Interviewer: The target is tRNA (adenosine(37)-N6)-threonylcarbamoyltransferase complex dimerization subunit type 1, TsaB.

Target sequence: MLLAIDSSAGTSVAVVDADYGVLAERTVTDGMSHAEVIGDLLRDVLAESGASVSALAAVAIGVGPGPFTGLRVGMAAGRAFAIAAGKPLLGVVSHDAIALEHYASGGWGELLVATDARRRELYWSRYSGLDEAGLPLRTSGPSVSAPDEVPASSRRIDATAVSAASLGLLAERLRRTGRATPTEPLYLRSPDVTLSSPKRVSR

Starting nanobody: EVQLVESGGGLVQAGESLRLSCAASGSISSFNMVGWYRQPPGKQREGVAAIFSNGNTYYAESVKGRFAISKANAKNTVYLQMNSLRPEDTAVYYCKVLQGTAQYWGQGTQVTVSS

Designer: Every structure and binding effect here is predicted, with nothing measured.

Interviewer: Numbering sequentially along each chain, take binder phenylalanine 52, in CDR2, which rests against target Met1 and Leu23. Tighter or looser after mutating it to methionine?

Designer: Tighter, in the prediction, so Met52 is carried forward. It keeps target Met1 and trades Leu23 for Gly50, perhaps because a flexible hydrophobic chain fits better. Binder Met33 reaches target Tyr20 and binder Tyr58 hydrogen-bonds to the target's Leu23 backbone, while binder Val48 loses its backbone bond to Tyr20.

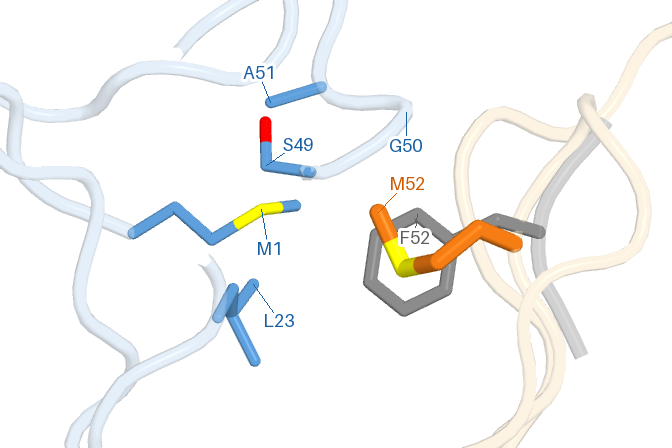
Phenylalanine 52 (gray) to methionine (orange), with target Met1, Leu23 and Gly50 in blue. Throughout, dashed lines are the polar contacts of just the one model drawn; only those that persist from model to model count as bonds in the text.

Interviewer: With Met52 against target Met1 and Gly50, is methionine 52 to serine favorable?

Designer: No, it is predicted to be strongly unfavorable. No reliable binding pose emerges. Serine is probably too small and polar to cover that patch.

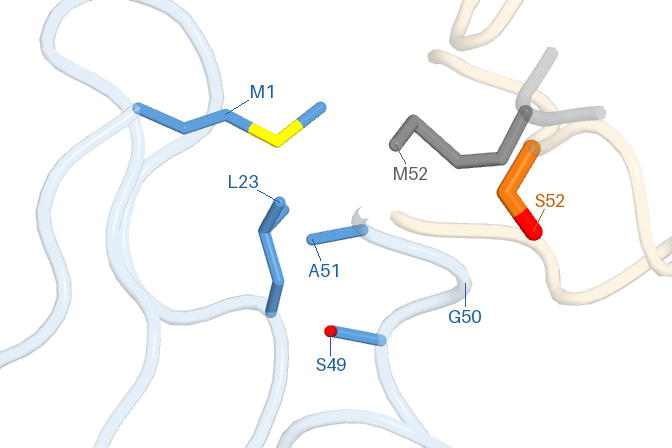
Methionine 52 to serine, near target Met1, Leu23 and Gly50.

Interviewer: In CDR3, Gly100 grazes target Ser54 and Ala55. Up, down or flat for glycine 100 to leucine?

Designer: Predicted binding goes down. Leucine only brushes the same residues, so the contacts don't explain the decline.

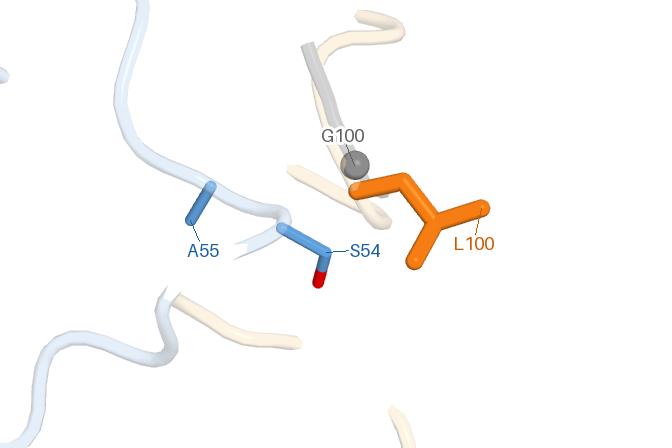
Glycine 100 to leucine, beside target Ser54 and Ala55.

Interviewer: What would you anticipate from methionine 52 to arginine, at the contact with target Met1 and Gly50?

Designer: A large predicted decline, with no convincing placement on the target. Arginine is long, but its charge likely suits this spot poorly. Length alone seems insufficient.

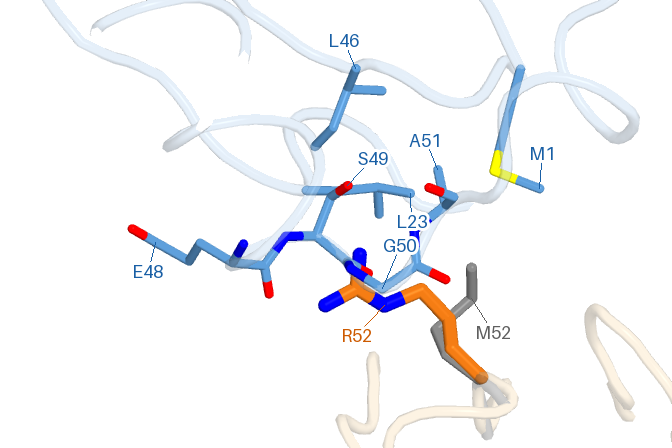
Methionine 52 to arginine, overlaid on the earlier pose near target Met1, Leu23 and Gly50.

Interviewer: Asn56, in CDR2, hydrogen-bonds to the backbone of target Glu48. Tighter or looser after asparagine 56 to lysine?

Designer: Tighter, as modelled. Lysine forms a salt bridge with Glu48, and binder Val48 regains its bond to target Tyr20. Pairing opposite charges plausibly explains the gain. The best design so far now carries Met52 and Lys56.

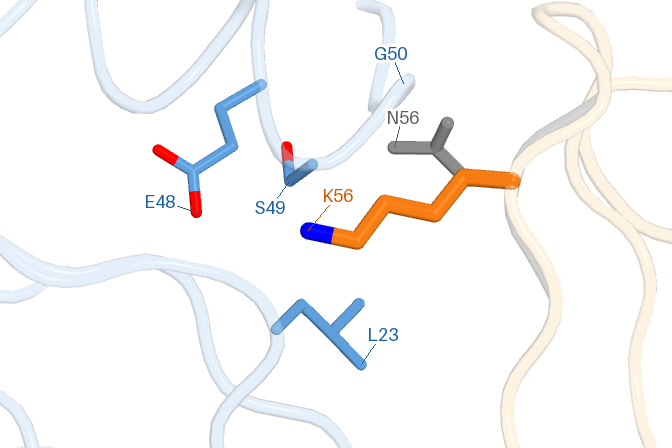
Asparagine 56 to lysine, with target Glu48, Ser49 and Gly50.

Interviewer: Ala50, in CDR2, sits against target Tyr20. Is alanine 50 to proline a favorable change?

Designer: No, the prediction is very unfavorable. Proline still meets Tyr20, but binder Val48 and Tyr58 lose that residue and the Lys56 salt bridge breaks. New contacts, from binder Asn32 to target Ser54 and binder Tyr58 to target Glu48 and Ser49, don't compensate. Proline, rigid and lacking a backbone NH, may distort the strand.

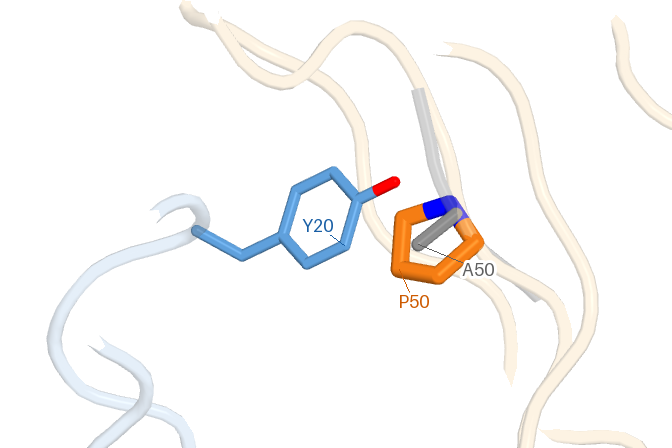
Alanine 50 to proline, beside target Tyr20.

Interviewer: In CDR3, Leu98 skims target Met1 and Ala55, and Gly100 skims target Ser54 and Ala55. Up, down or flat for leucine 98 to tyrosine with glycine 100 to lysine?

Designer: Far down, by prediction, and the candidate finds no dependable pose. Larger side chains may crowd the loop, though neither mutation can be blamed alone.

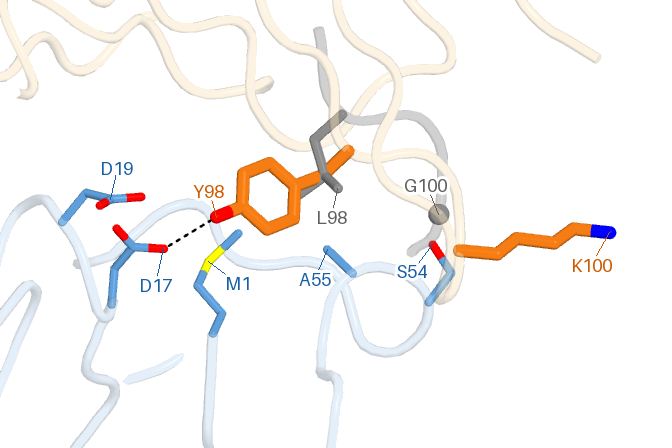
Leucine 98 to tyrosine and glycine 100 to lysine, near target Met1, Asp19, Ser54 and Ala55.

Interviewer: What would you expect from lysine 56 to phenylalanine plus leucine 98 to methionine? The lysine pairs with target Glu48, and the leucine lightly meets target Met1 and Ala55.

Designer: A steep computed decline, leaving the complex uncertain. Phenylalanine cannot form the salt bridge, which may matter, but Met98 could contribute too.

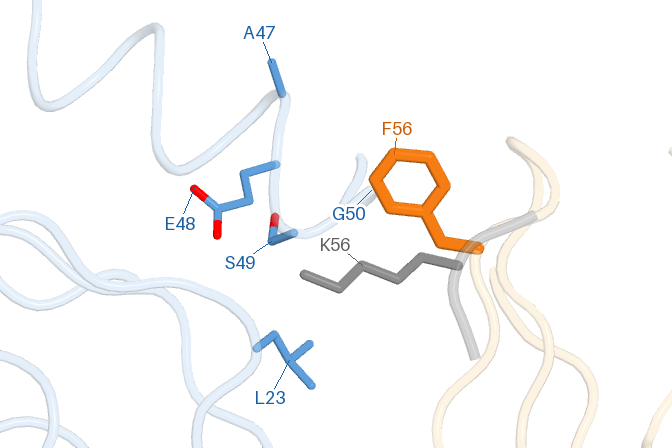
Lysine 56 to phenylalanine, near target Glu48 and Gly50.

Interviewer: Tighter or looser after leucine 98 to phenylalanine alone, at that faint contact with target Met1 and Ala55?

Designer: Much looser, the prediction says. The ring makes no lasting target contact, and binder Tyr58 comes away from target Tyr20. Extra bulk here may shift the binder without adding any packing.

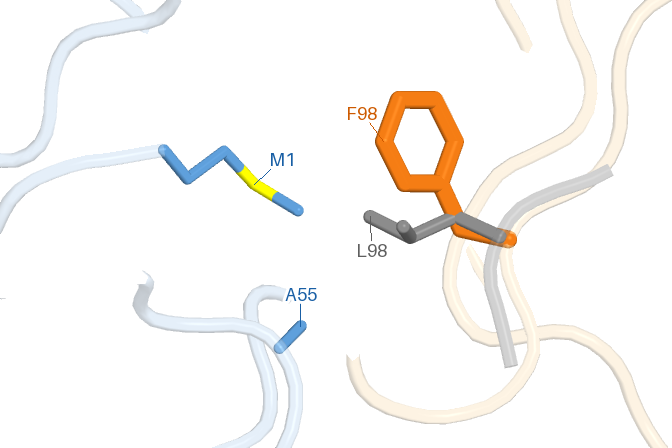
Leucine 98 to phenylalanine, with target Met1 and Ala55.

Interviewer: Met33, in CDR1, just reaches target Tyr20. Is methionine 33 to leucine favorable?

Designer: It is predicted to be neutral, so the best design so far keeps methionine. Leucine touches Tyr20 just as lightly, and binder Val48 loses its bond there. The two similarly sized hydrophobic residues seem interchangeable in this setting.

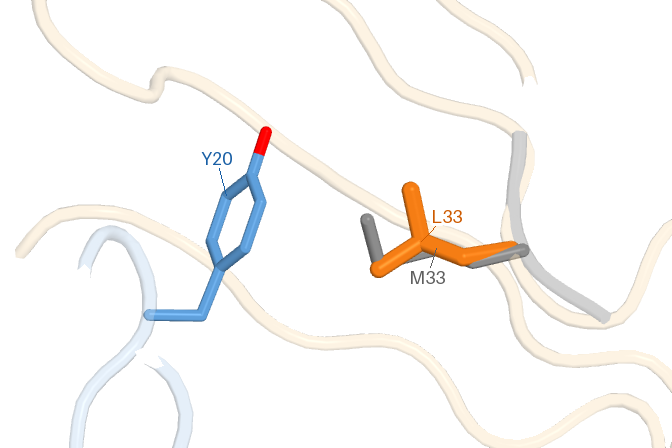
Methionine 33 to leucine, beside target Tyr20.

Interviewer: Tyr58, in CDR2, lies against target Tyr20 and Leu23 and hydrogen-bonds to the backbones of Leu23 and Ser49. Gly100 grazes target Ser54 and Ala55. Up, down or flat for tyrosine 58 to phenylalanine with glycine 100 to tyrosine?

Designer: Sharply down, as computed. Phe58 contacts target Leu23 and Ser49 without hydrogen bonds, and Tyr100 meets target Ser54. Binder Tyr37 gains a hydrogen bond to target Asp19, but the binder's Val48 bond and Lys56 salt bridge disappear. The missing hydroxyl at 58, the bulk at 100, or both could be responsible.

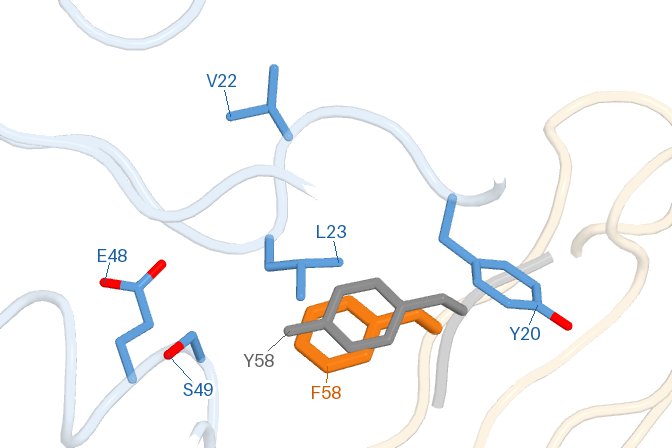
Tyrosine 58 to phenylalanine, near target Tyr20, Leu23 and Ser49.

Interviewer: What would you anticipate from methionine 33 to leucine with tyrosine 58 to histidine? Both old residues touch target Tyr20, and the tyrosine also holds target Leu23 and Ser49.

Designer: A predicted improvement, and both join Met52 and Lys56. Leu33 now presses against Tyr20, while His58 contacts Leu23 and Ser49 and keeps the Ser49 backbone bond.

In the binder's framework, Arg45 gains a salt bridge and Gly47 a backbone hydrogen bond, both with target Asp19, while Tyr37 and Val48 let go. Binder Asn32 adds a bond to target Ser54. Since Leu33 alone is neutral, histidine probably matters, by itself or with leucine. Its smaller ring may let the interface resettle.

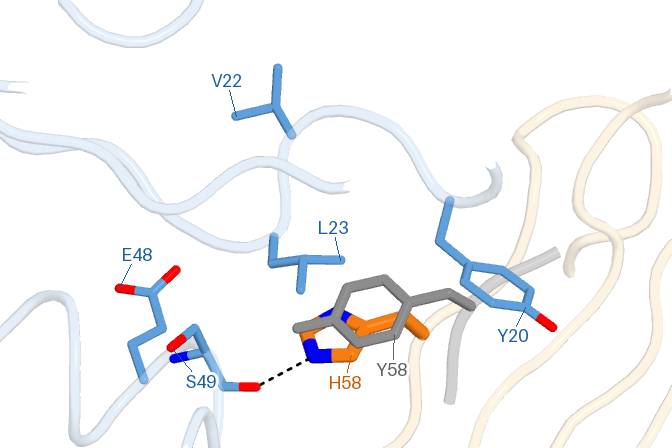
Tyrosine 58 to histidine, near target Tyr20, Leu23 and Ser49.

Interviewer: Asn32, in CDR1, hydrogen-bonds to target Ser52 and Ser54 and touches Ala55. Asn54, in CDR2, rests on target Gly50. Tighter or looser after asparagine 32 to histidine and asparagine 54 to threonine?

Designer: Far looser, as modelled. His32 keeps target Ser54 and Ala55 but loses Ser52, Thr54 stays on Gly50, and binder Leu98 loses its packing against Ala55. The missing serine bond is a plausible cause, though the mutations aren't separated.

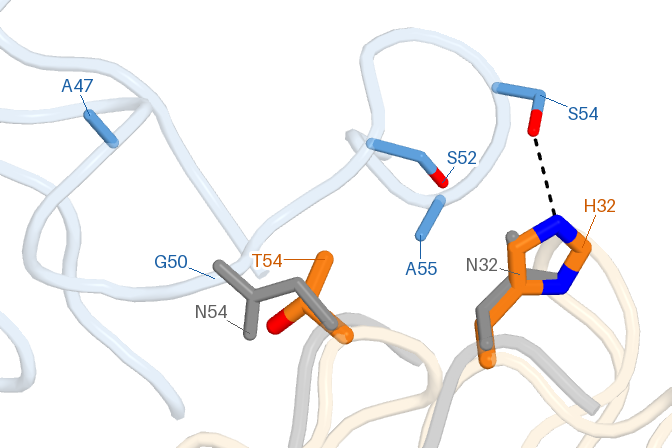
Asparagine 32 to histidine and asparagine 54 to threonine, with target Gly50, Ser52, Ser54 and Ala55.

Interviewer: In CDR3, Lys96 forms a salt bridge with target Asp19, and Gly100 still brushes target Ser54 and Ala55. Is lysine 96 to leucine with glycine 100 to alanine favorable?

Designer: No, it is expected to be highly unfavorable, and no trustworthy pose remains. Removing the charge pair may hurt, as may stiffening the loop.

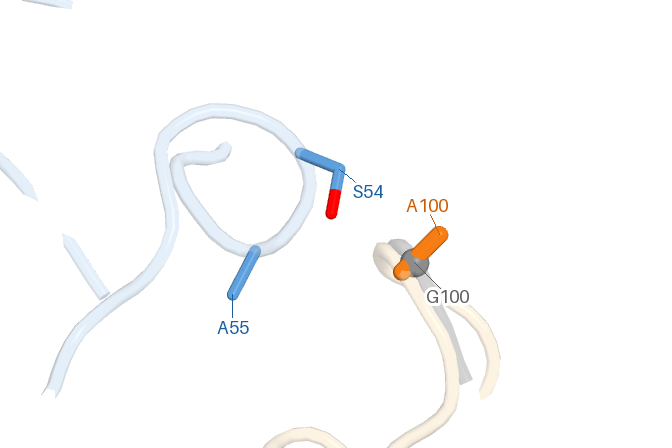
Glycine 100 to alanine, beside target Ser54 and Ala55.

Interviewer: His58 sits on target Leu23 and Ser49, bonding to the latter's backbone. Up, down or flat for histidine 58 to aspartate?

Designer: A long way down in predicted binding, with no clear docking arrangement. Aspartate lacks a ring for packing, and nearby target Glu48 may repel it.

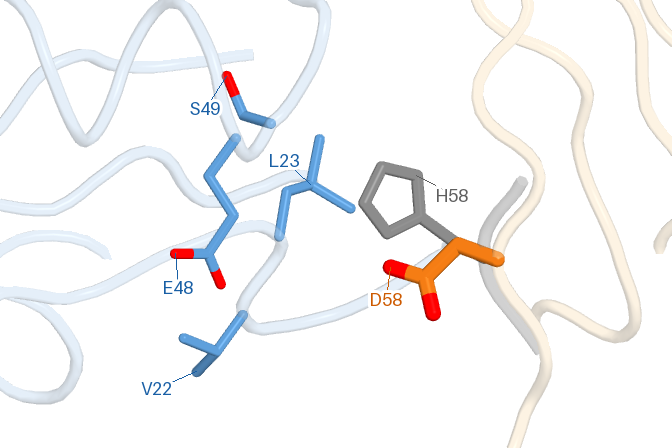
Histidine 58 to aspartate, overlaid on the earlier pose near target Leu23, Glu48 and Ser49.

Interviewer: Binder Ala50 contacts target Tyr20, and Thr101, in CDR3, contacts target Ala57. What would you expect from alanine 50 to tyrosine with threonine 101 to serine?

Designer: A large computed decline. The candidate cannot be placed with confidence. Tyrosine may collide with Tyr20, and serine gives up a methyl group for packing, but their shares are unknown.

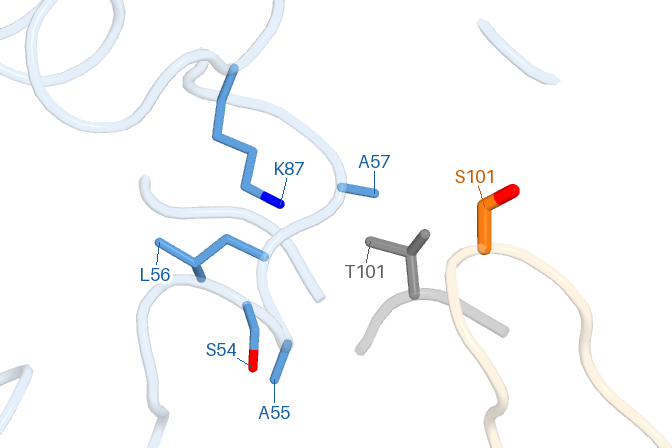
Threonine 101 to serine, near target Ala55, Ala57 and Lys87.

Interviewer: Binder Asn32 bonds to target Ser52 and Ser54 and, like binder Leu98, lies against target Ala55. Tighter or looser after asparagine 32 to tyrosine with leucine 98 to phenylalanine?

Designer: Much looser, by prediction, without a settled pose. Phe98 alone fares badly in an earlier design, and Tyr32 may also disrupt the serine bonds.

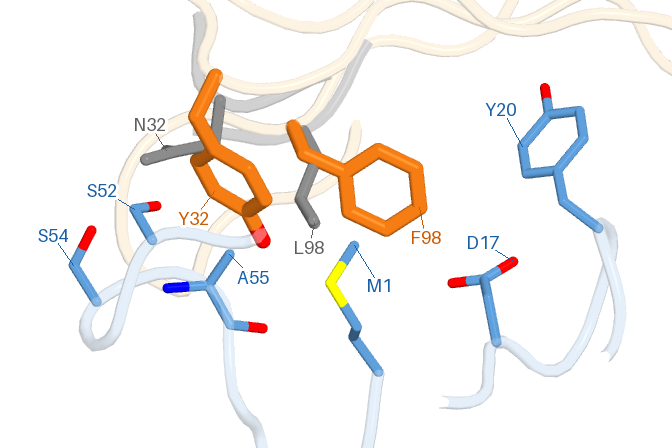
Asparagine 32 to tyrosine and leucine 98 to phenylalanine, overlaid on the earlier pose near target Met1, Ser52, Ser54 and Ala55.

Interviewer: Which candidate is best overall?

Designer: The one with Leu33, Met52, Lys56 and His58. It is predicted to bind far better than the start, with a confidently modelled interface.

Final sequence: EVQLVESGGGLVQAGESLRLSCAASGSISSFNLVGWYRQPPGKQREGVAAIMSNGKTHYAESVKGRFAISKANAKNTVYLQMNSLRPEDTAVYYCKVLQGTAQYWGQGTQVTVSS

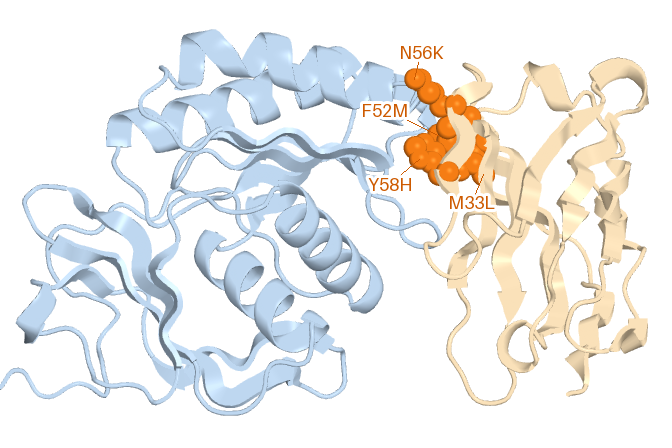
The final complex, with the target pale blue, the binder pale orange and the mutated side chains as orange spheres.

Interviewer: What does this target want from a binder?

Designer: The predictions favor surrounding target Tyr20 with the binder's small Ala50, hydrophobic Leu33 and Trp36 backbone. Target Asp19 takes positive charges from binder Arg45 and Lys96, plus a backbone bond from Gly47.

In CDR2, they favor a flexible hydrophobic residue at 52, against target Met1 and Gly50, and a hydrogen-bonding ring at 58, against target Leu23 and Ser49. Lysine is favored at 56, although in the final model it rests on target Gly50 without the Glu48 salt bridge. Compact, polar Asn32 suits target Ser52 and Ser54, while binder Leu98 and Thr101 cover target Ala55 and Ala57.

In the binder, the predictions argue against serine or arginine at 52, proline at 50, aspartate at 58, phenylalanine at 98 and leucine at 100. Every other replacement tried at 32, 96, 100 or 101 also fares badly, but only in paired mutations, so those warnings are less certain.